Engineer: The target is a CRAL-TRIO domain-containing protein from a viral metagenome: MASATNIKIESFIDNKKQIHSQIFTHFSSNENIKNTKKNIMKSCMNDVLSHLCFSLDSENIILDFRYFKFLSSYENYDLMISYIVSVIQNVLKNKETIIFHVNMDTITLLHVEKHFGFIKNFSQILNNKFPDRLDICYIYNASFVFSKILGIVSVFIDKTTQQKIKLVKEI

The starting design is a 65-residue minibinder: EELKFDFKKFKKYFPEIESKPVKKALKKFLNKDDEDNREFLAVMVRIFYRNGLVSEEIFEKVFPV

Structure prediction before any mutation:
């Protein structure tokens, strides 16, 4: 009796914590990025894209910008955006909103400046195709640059979207 | 290397920036003159200039030759 009740209560309390822990563990793992780096000449574009963006369970979408550098030529911007859009569309078949989990590890202010065209175009496409479909955007591994990045991006996005961008502090 | 950001000129010409969202984003950095702050402001002003939110006249005064 108490064991079954405790399992149910603990499972309910831990669901949100478990999802964040799973995502932290994924973003702390370097195995896939090391394999991609070693095999850059052998990796197909879809393999790299599948590490850049994928859905978890429910409405959660991973966007791992550690893989951006393998795709960061200007010719690949449209391909990356189309792929990310397809992942979002697949989740939205059964869900009203999405939750983004964005890994900003390895991203510097100079990267933001260099690739600002991508950031602006991506934001515009998401606003046009998916108005009001974002629940929350969680940002990981950006504690020292987060306020600076948000200060720049806030000029180009509306207040409603800005309020949905949250920094996740590491455990 | 590129043109050097002039923080004193930035403070002088900040009131002439027309875009309110740009002014709001830049405002909190007006009172801190250190190397990290200058580098960040340089990035911000370059991005805003390239996107037509800071005039060429102001950009050239803040990044003098």
């Amino acid at each position: 009796m108490a064991s079954a009740t405790n399992i149910k209560i603990e499972s309910f309390i831990d669901n949100k914590k478990q999802i964040h822990s799973q995502i932290f563990t994924h973003f702390s793992s370097n195995e896939n990025i090391k394999n991609t780096k070693k095999n850059i000449m052998k990796s197909c574009m879809n393999d790299v894209l599948s590490h850049l963006c994928f859905s978890l369970d429910s409405e959660n979408i991973i966007l791992d910008f550690r893989y951006f550098k393998f795709l960061s030529s200007y010719e690949n911007y449209d391909l990356m955006i189309s792929y990310i859009v397809s992942v979002i569309q697949n989740v939205l078949k059964n869900k009203e909103t999405i939750i983004f989990h964005v890994n900003m590890d390895t991203i510097t202010l100079l990267h933001v400046e260099k690739h600002f065209g991508f950031i602006k175009n991506f934001s515009q496409i998401l606003n046009n195709k998916f108005p009001d479909r974002l629940d929350i955007c969680y940002i990981y591994n950006a504690s020292f640059v987060f306020s600076k990045i948000l200060g720049i991006v806030s000029v180009f996005i509306d207040k409603t979207t800005q309020q949905k961008i949250k920094l996740v502090k590491e455990i | 290397e590129e043109l050097k950001f002039d923080f004193k000129k930035f403070k002088k010409y900040f009131p002439e920036i027309e875009s309110k969202p740009v002014k709001k984003a830049l405002k909190k950095f007006l009172n801190k003159d250190d190397e990290d702050n200058r580098e960040f402001l340089a990035v911000m002003v370059r991005i805003f200039y390239r996107n037509g939110l800071v005039s060429e006249e102001i950009f050239e005064k803040v990044f003098p030759v």

Where do they meet?

Analyst: At a mostly helical site. Residues numbered above 100 here are the target's, the rest the binder's. The binder's third helix lays F40, M44, I47 and F48 across a hydrophobic patch of L109, F116, I152, V155 and F156. R46 and R50 form salt bridges with E113, and N51 hydrogen-bonds to K120. Every structure, gain, loss and tie we discuss is a computational estimate, not a measurement.

Engineer: Each round builds on the best design so far, the incumbent. Does F14Y+P21Q+R38K+K61R sacrifice binding strength?

Analyst: No, predicted strength is preserved, and the incumbent stays. Q21 only grazes V155, where proline packed. The other positions make no lasting contact.

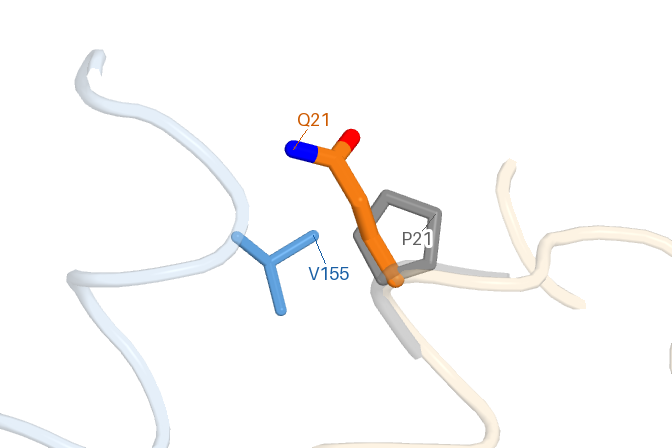
P21Q beside V155, with old side chains gray, new ones orange and target residues blue throughout. These views use one predicted model apiece and draw its polar contacts as dashes; a bond that most other predictions lack is treated as absent in the text.

Engineer: What is the expected affinity change for F40Y+F48H?

Analyst: A decrease. Y40 keeps its neighbors and adds a hydrogen bond to K148's backbone, while I47 loses F156. H48 still meets V155 and F156, but a polar ring probably suits them less well.

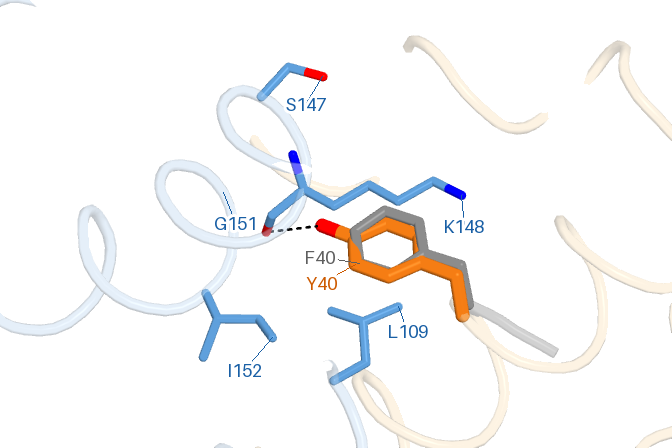
F40Y among L109, K148 and I152.

Engineer: Suppose R46V+R50N+N51E were present. Would this become a poorer binder?

Analyst: Yes, far poorer by prediction, with no reliable pose. Removing both arginine partners of E113 while adding an acid nearby plausibly spoils the charge match.

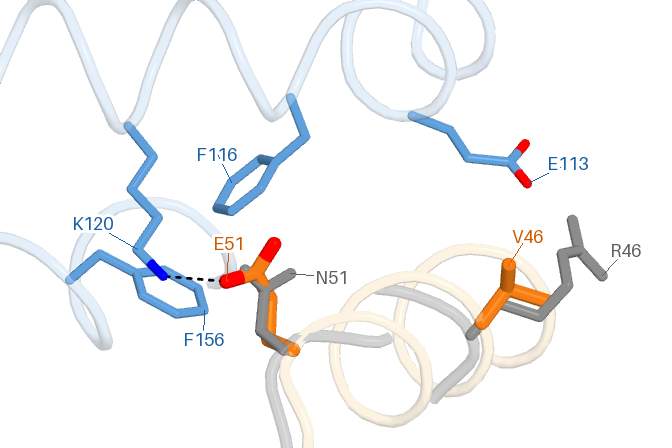
N51E and R46V near E113, F116 and K120.

Engineer: I only have budget for improvements. Does P21D+A25S+R46F+N51G qualify?

Analyst: It doesn't; predicted binding falls steeply, and the placement is uncertain. Phenylalanine cannot form R46's salt bridge, nor glycine N51's side-chain hydrogen bond, though any of the four could contribute.

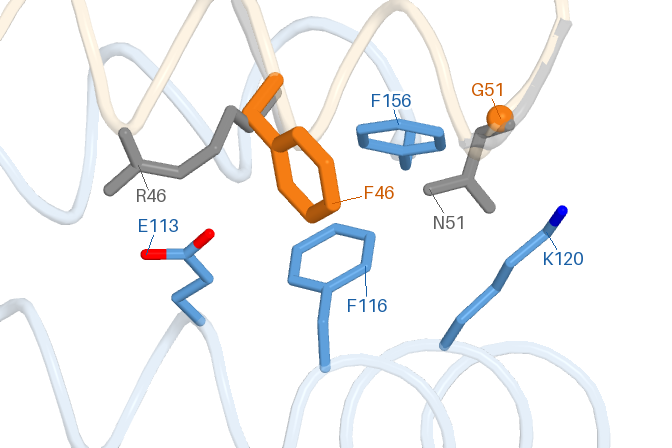
N51G and R46F near E113 and K120, laid onto the incumbent's pose.

Engineer: Can you tell me how binding shifts, if at all, with F40V+R46N+L53R?

Analyst: Downward, in the model. The smaller V40 misses I152. N46 hydrogen-bonds to E113, but both salt bridges disappear. R53's new hydrogen bond to V155's backbone apparently cannot compensate.

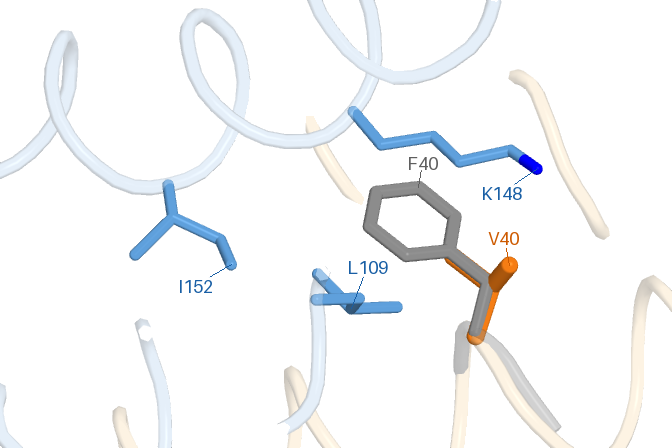
F40V with L109, K148 and I152.

Engineer: Does F29Y+V43I cost binding strength?

Analyst: No, predicted strength improves, making this the incumbent. V43 touched only E113, whereas I43, one carbon larger, also reaches L109 and L110. Y29 just brushes K148, so the added hydrophobic packing is the likelier cause.

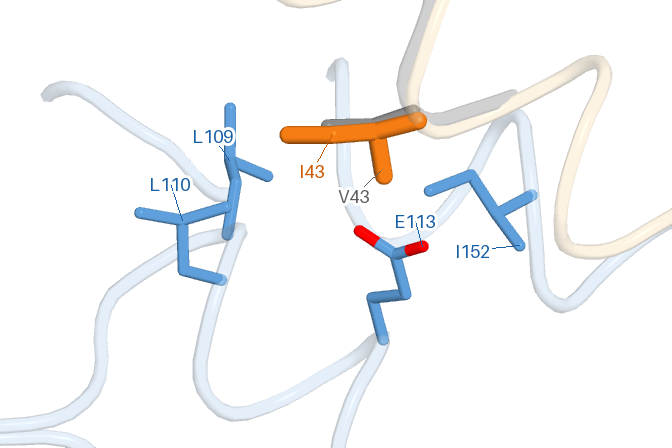
V43I with L109, L110 and E113.

Engineer: What affinity change is expected from P21M+E39D+F40L+I43R?

Analyst: A large decrease, without a dependable pose. I43R brings charge to a position that packed against two leucines, and F40L removes an aromatic ring. Both are suspects.

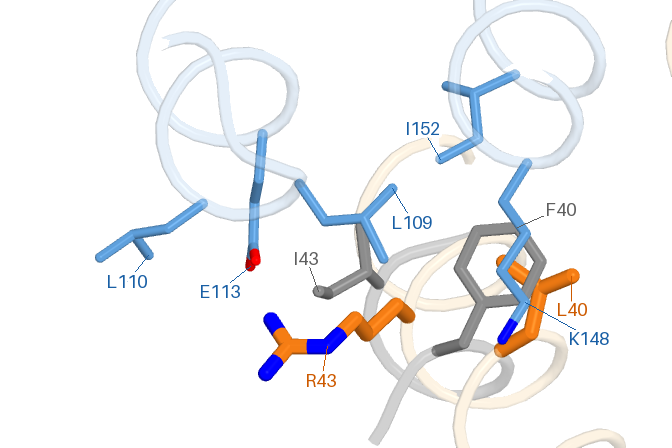
I43R and F40L near L109, L110 and I152.

Engineer: Would Y29F+R50V+L53H make it a poorer binder?

Analyst: Yes, the prediction is much poorer. V50 gives up the E113 salt bridge, and F29 its faint touch on K148. H53 meets V155 as well as F156, but is polar for that surface. The lost bridge may matter most.

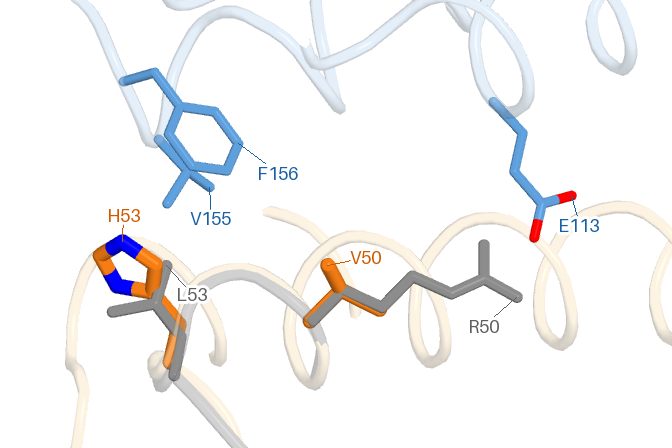
L53H and R50V with E113, V155 and F156.

Engineer: Does F40I+R46G+F48L earn a place in my budget?

Analyst: No, computed binding drops sharply, and no convincing arrangement emerges. Two rings leave the hydrophobic patch and E113 loses an arginine, so the blame cannot be divided.

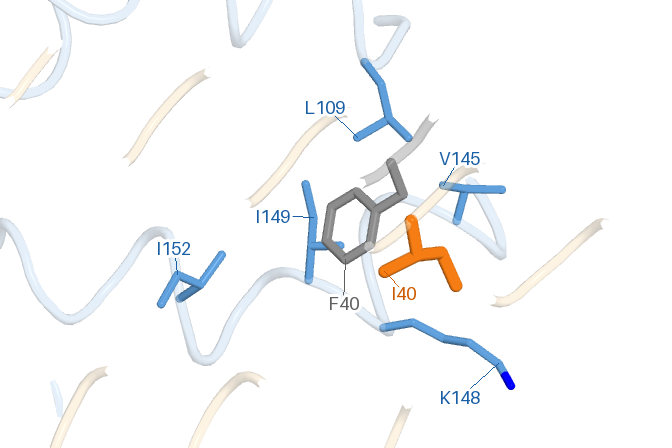
F40I near L109, K148 and I152.

Engineer: How does binding shift with P21K+F40D?

Analyst: It holds about level in the model, so the incumbent remains. K21 packs on V155 as proline did. D40 loses I152 but forms a salt bridge with K148, while F48 picks up I152. Those gains may offset the missing ring.

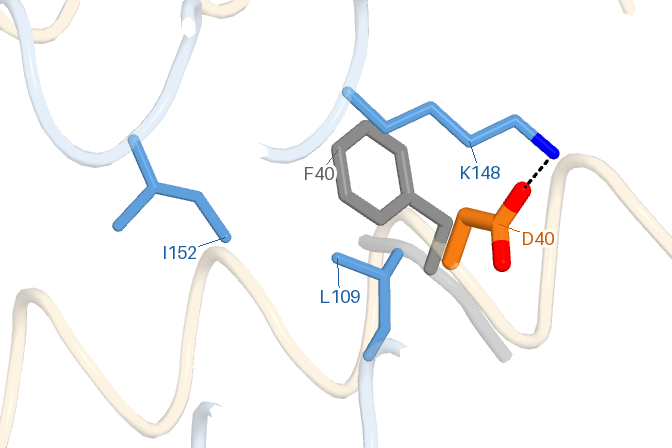
F40D with L109, K148 and I152.

Engineer: Does E1Q+P21K+A25V sacrifice strength?

Analyst: No, predicted strength rises, and all three carry forward. A25 hardly reached G151 and V155, while V25 rests against G151, where the lack of a side chain leaves room. That is the likeliest gain, since K21 simply retains V155 and Q1 has no stable contact.

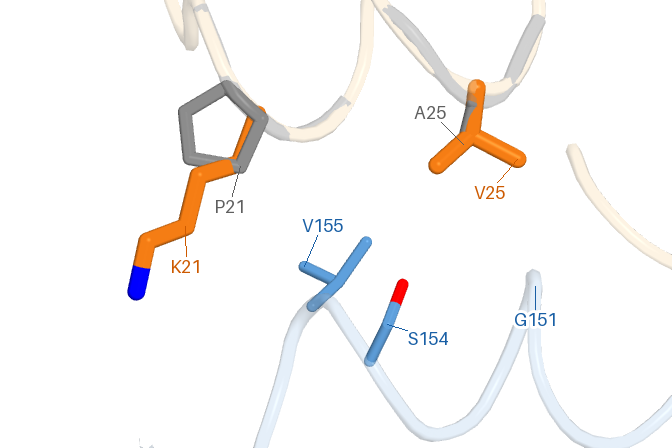
A25V and P21K beside G151, S154 and V155.

Engineer: What is the expected change for V25T+F40K+I47W+N51F?

Analyst: A large decrease, with the pose unresolved. I47 sat centrally among E113, F116, I152 and F156, where tryptophan may be too bulky. K40 could also repel K148.

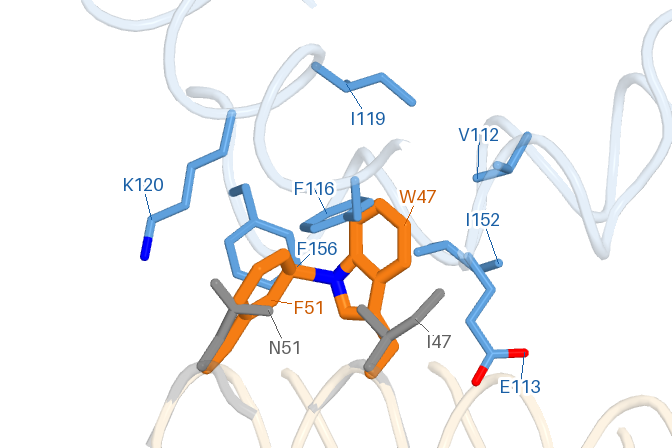
I47W and N51F near F116, K120 and F156, laid onto the incumbent's pose.

Engineer: Suppose we had M44T+I47K+N51Y. Would binding be poorer?

Analyst: Yes, far poorer, as modelled. T44 keeps I152, but K47 loses I152 and F156, and Y51 loses F156 and the hydrogen bond to K120. F48 leaves F156 too. Lysine seems ill suited to this greasy center.

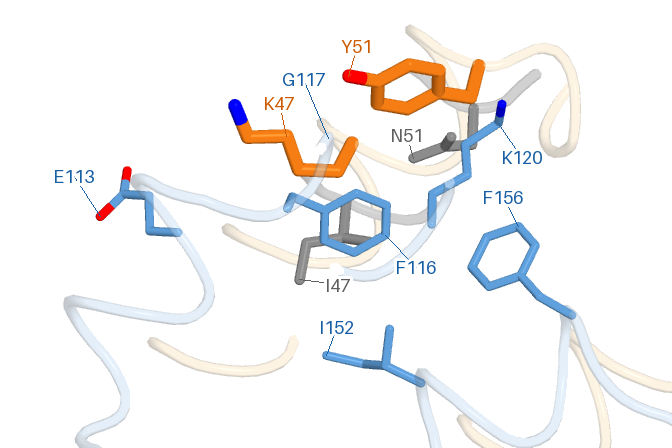
I47K and N51Y with E113, F116, K120 and F156.

Engineer: Does Y29M+E39Y+F40R+F48L qualify as an improvement?

Analyst: It doesn't; predicted binding goes down heavily. M29 and Y39 settle against K148 and L110. However, R40 trades I152 for F144 and V145, with its positive charge beside K148, and L48 trades V155 and F156 for I152. Extra contacts apparently don't replace well-matched ones.

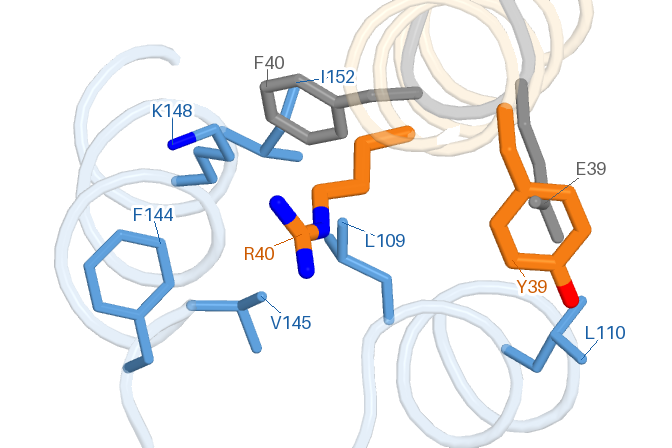
F40R and E39Y with L109, L110, F144, V145 and K148.

Engineer: Which way does L30S+R38Q+F40D+L53A move binding?

Analyst: Neither way appreciably, by prediction, so nothing carries forward. D40 again exchanges I152 for a K148 salt bridge, and A53 still touches F156. Positions 30 and 38 stay off the interface.

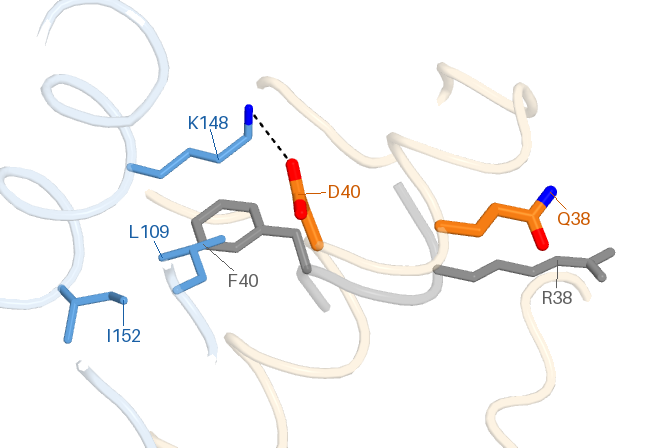
F40D and R38Q, with L109, K148 and I152.

Engineer: Does I43S+I47M give up binding strength?

Analyst: Yes, a great deal in the prediction, which finds no trustworthy pose. Serine is small and polar for the leucines I43 covered, and flexible methionine may fill I47's place less snugly.

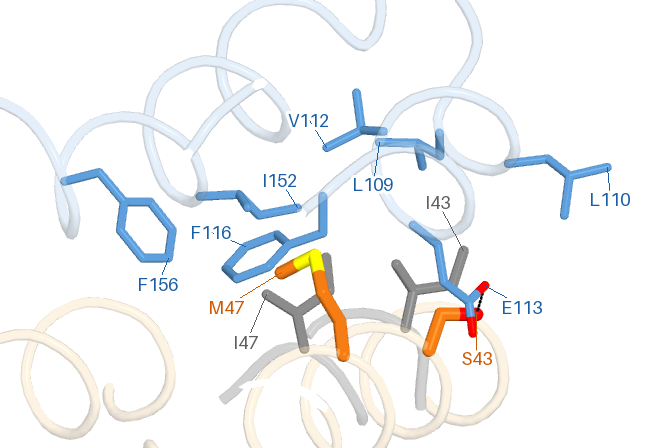
I47M and I43S near L109, L110, F116 and I152.

Engineer: What should I expect of affinity with V25Y+I43V+R50Y+N51Q?

Analyst: A large predicted decrease. Q51 keeps N51's contacts, and Y25 exchanges G151 for V155 and a hydrogen bond to S154. V43 loses both leucines and Y50 the E113 salt bridge, the more likely causes.

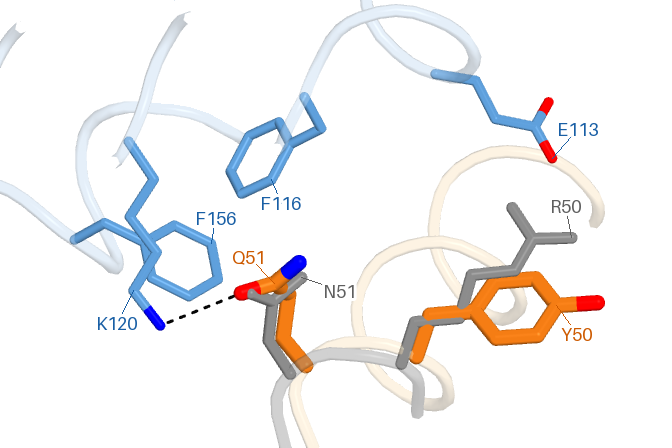
N51Q and R50Y with E113, F116, K120 and F156.

Engineer: Would it become a poorer binder with P15G+S19N+L53V+P64V?

Analyst: No, a better one by prediction, and the new incumbent. V53 covers V155 and F156, where leucine met only F156. V22 gains V155 and F48 gains I152, although I47 loses F156 and K24 nears the like-charged K159. The other three mutations make no steady contact but could alter the binder's shape, so the credit is uncertain.

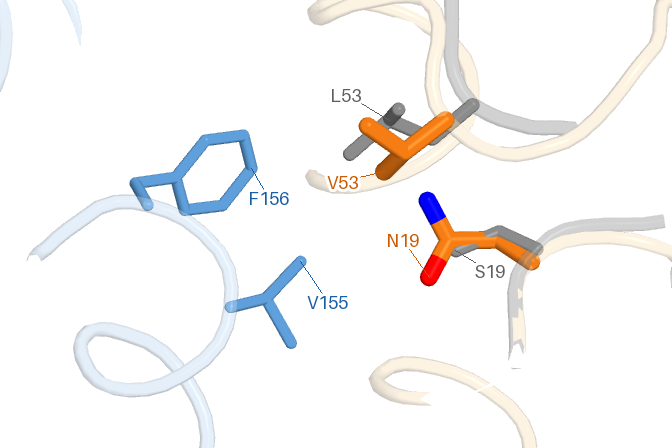
L53V and S19N, with V155 and F156.

Engineer: Which design is best overall?

Analyst: That one, combining E1Q+P15G+S19N+P21K+A25V+F29Y+V43I+L53V+P64V. It is predicted to bind far better than the start, with a confidently modelled interface: QELKFDFKKFKKYFGEIENKKVKKVLKKYLNKDDEDNREFLAIMVRIFYRNGVVSEEIFEKVFVV

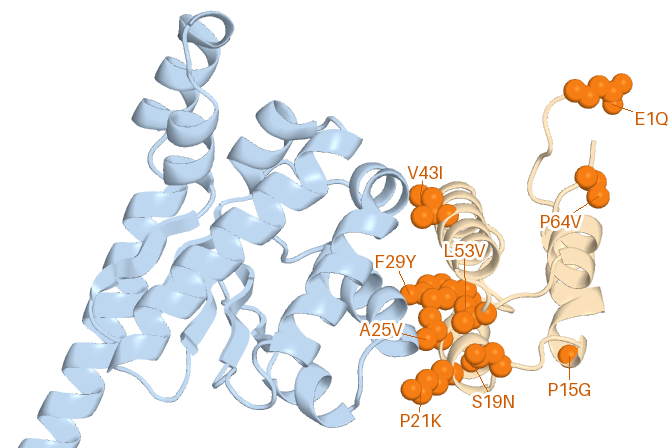
The final complex, target pale blue and binder pale orange, with side chains changed from the start as orange spheres.

Engineer: So what does this target want?

Analyst: The predictions favor a hydrophobic face with positive charge beside E113, though mutations always came in groups, so individual roles are inferred. They favor isoleucine at 43 against L109 and L110, isoleucine at 47 against F116 and I152, and phenylalanine at 48 over V155 and F156. Valines at 25 and 53 suit the edges, at G151 and at V155 and F156. Arginines at 46 and 50 pair with E113, and asparagine fits at 51 beside F116.

Position 40 takes phenylalanine, or aspartate paired with K148. The predictions disfavor positive charge there, polar or oversized replacements at 43 and 47, losing F48, and breaking the salt bridges to E113.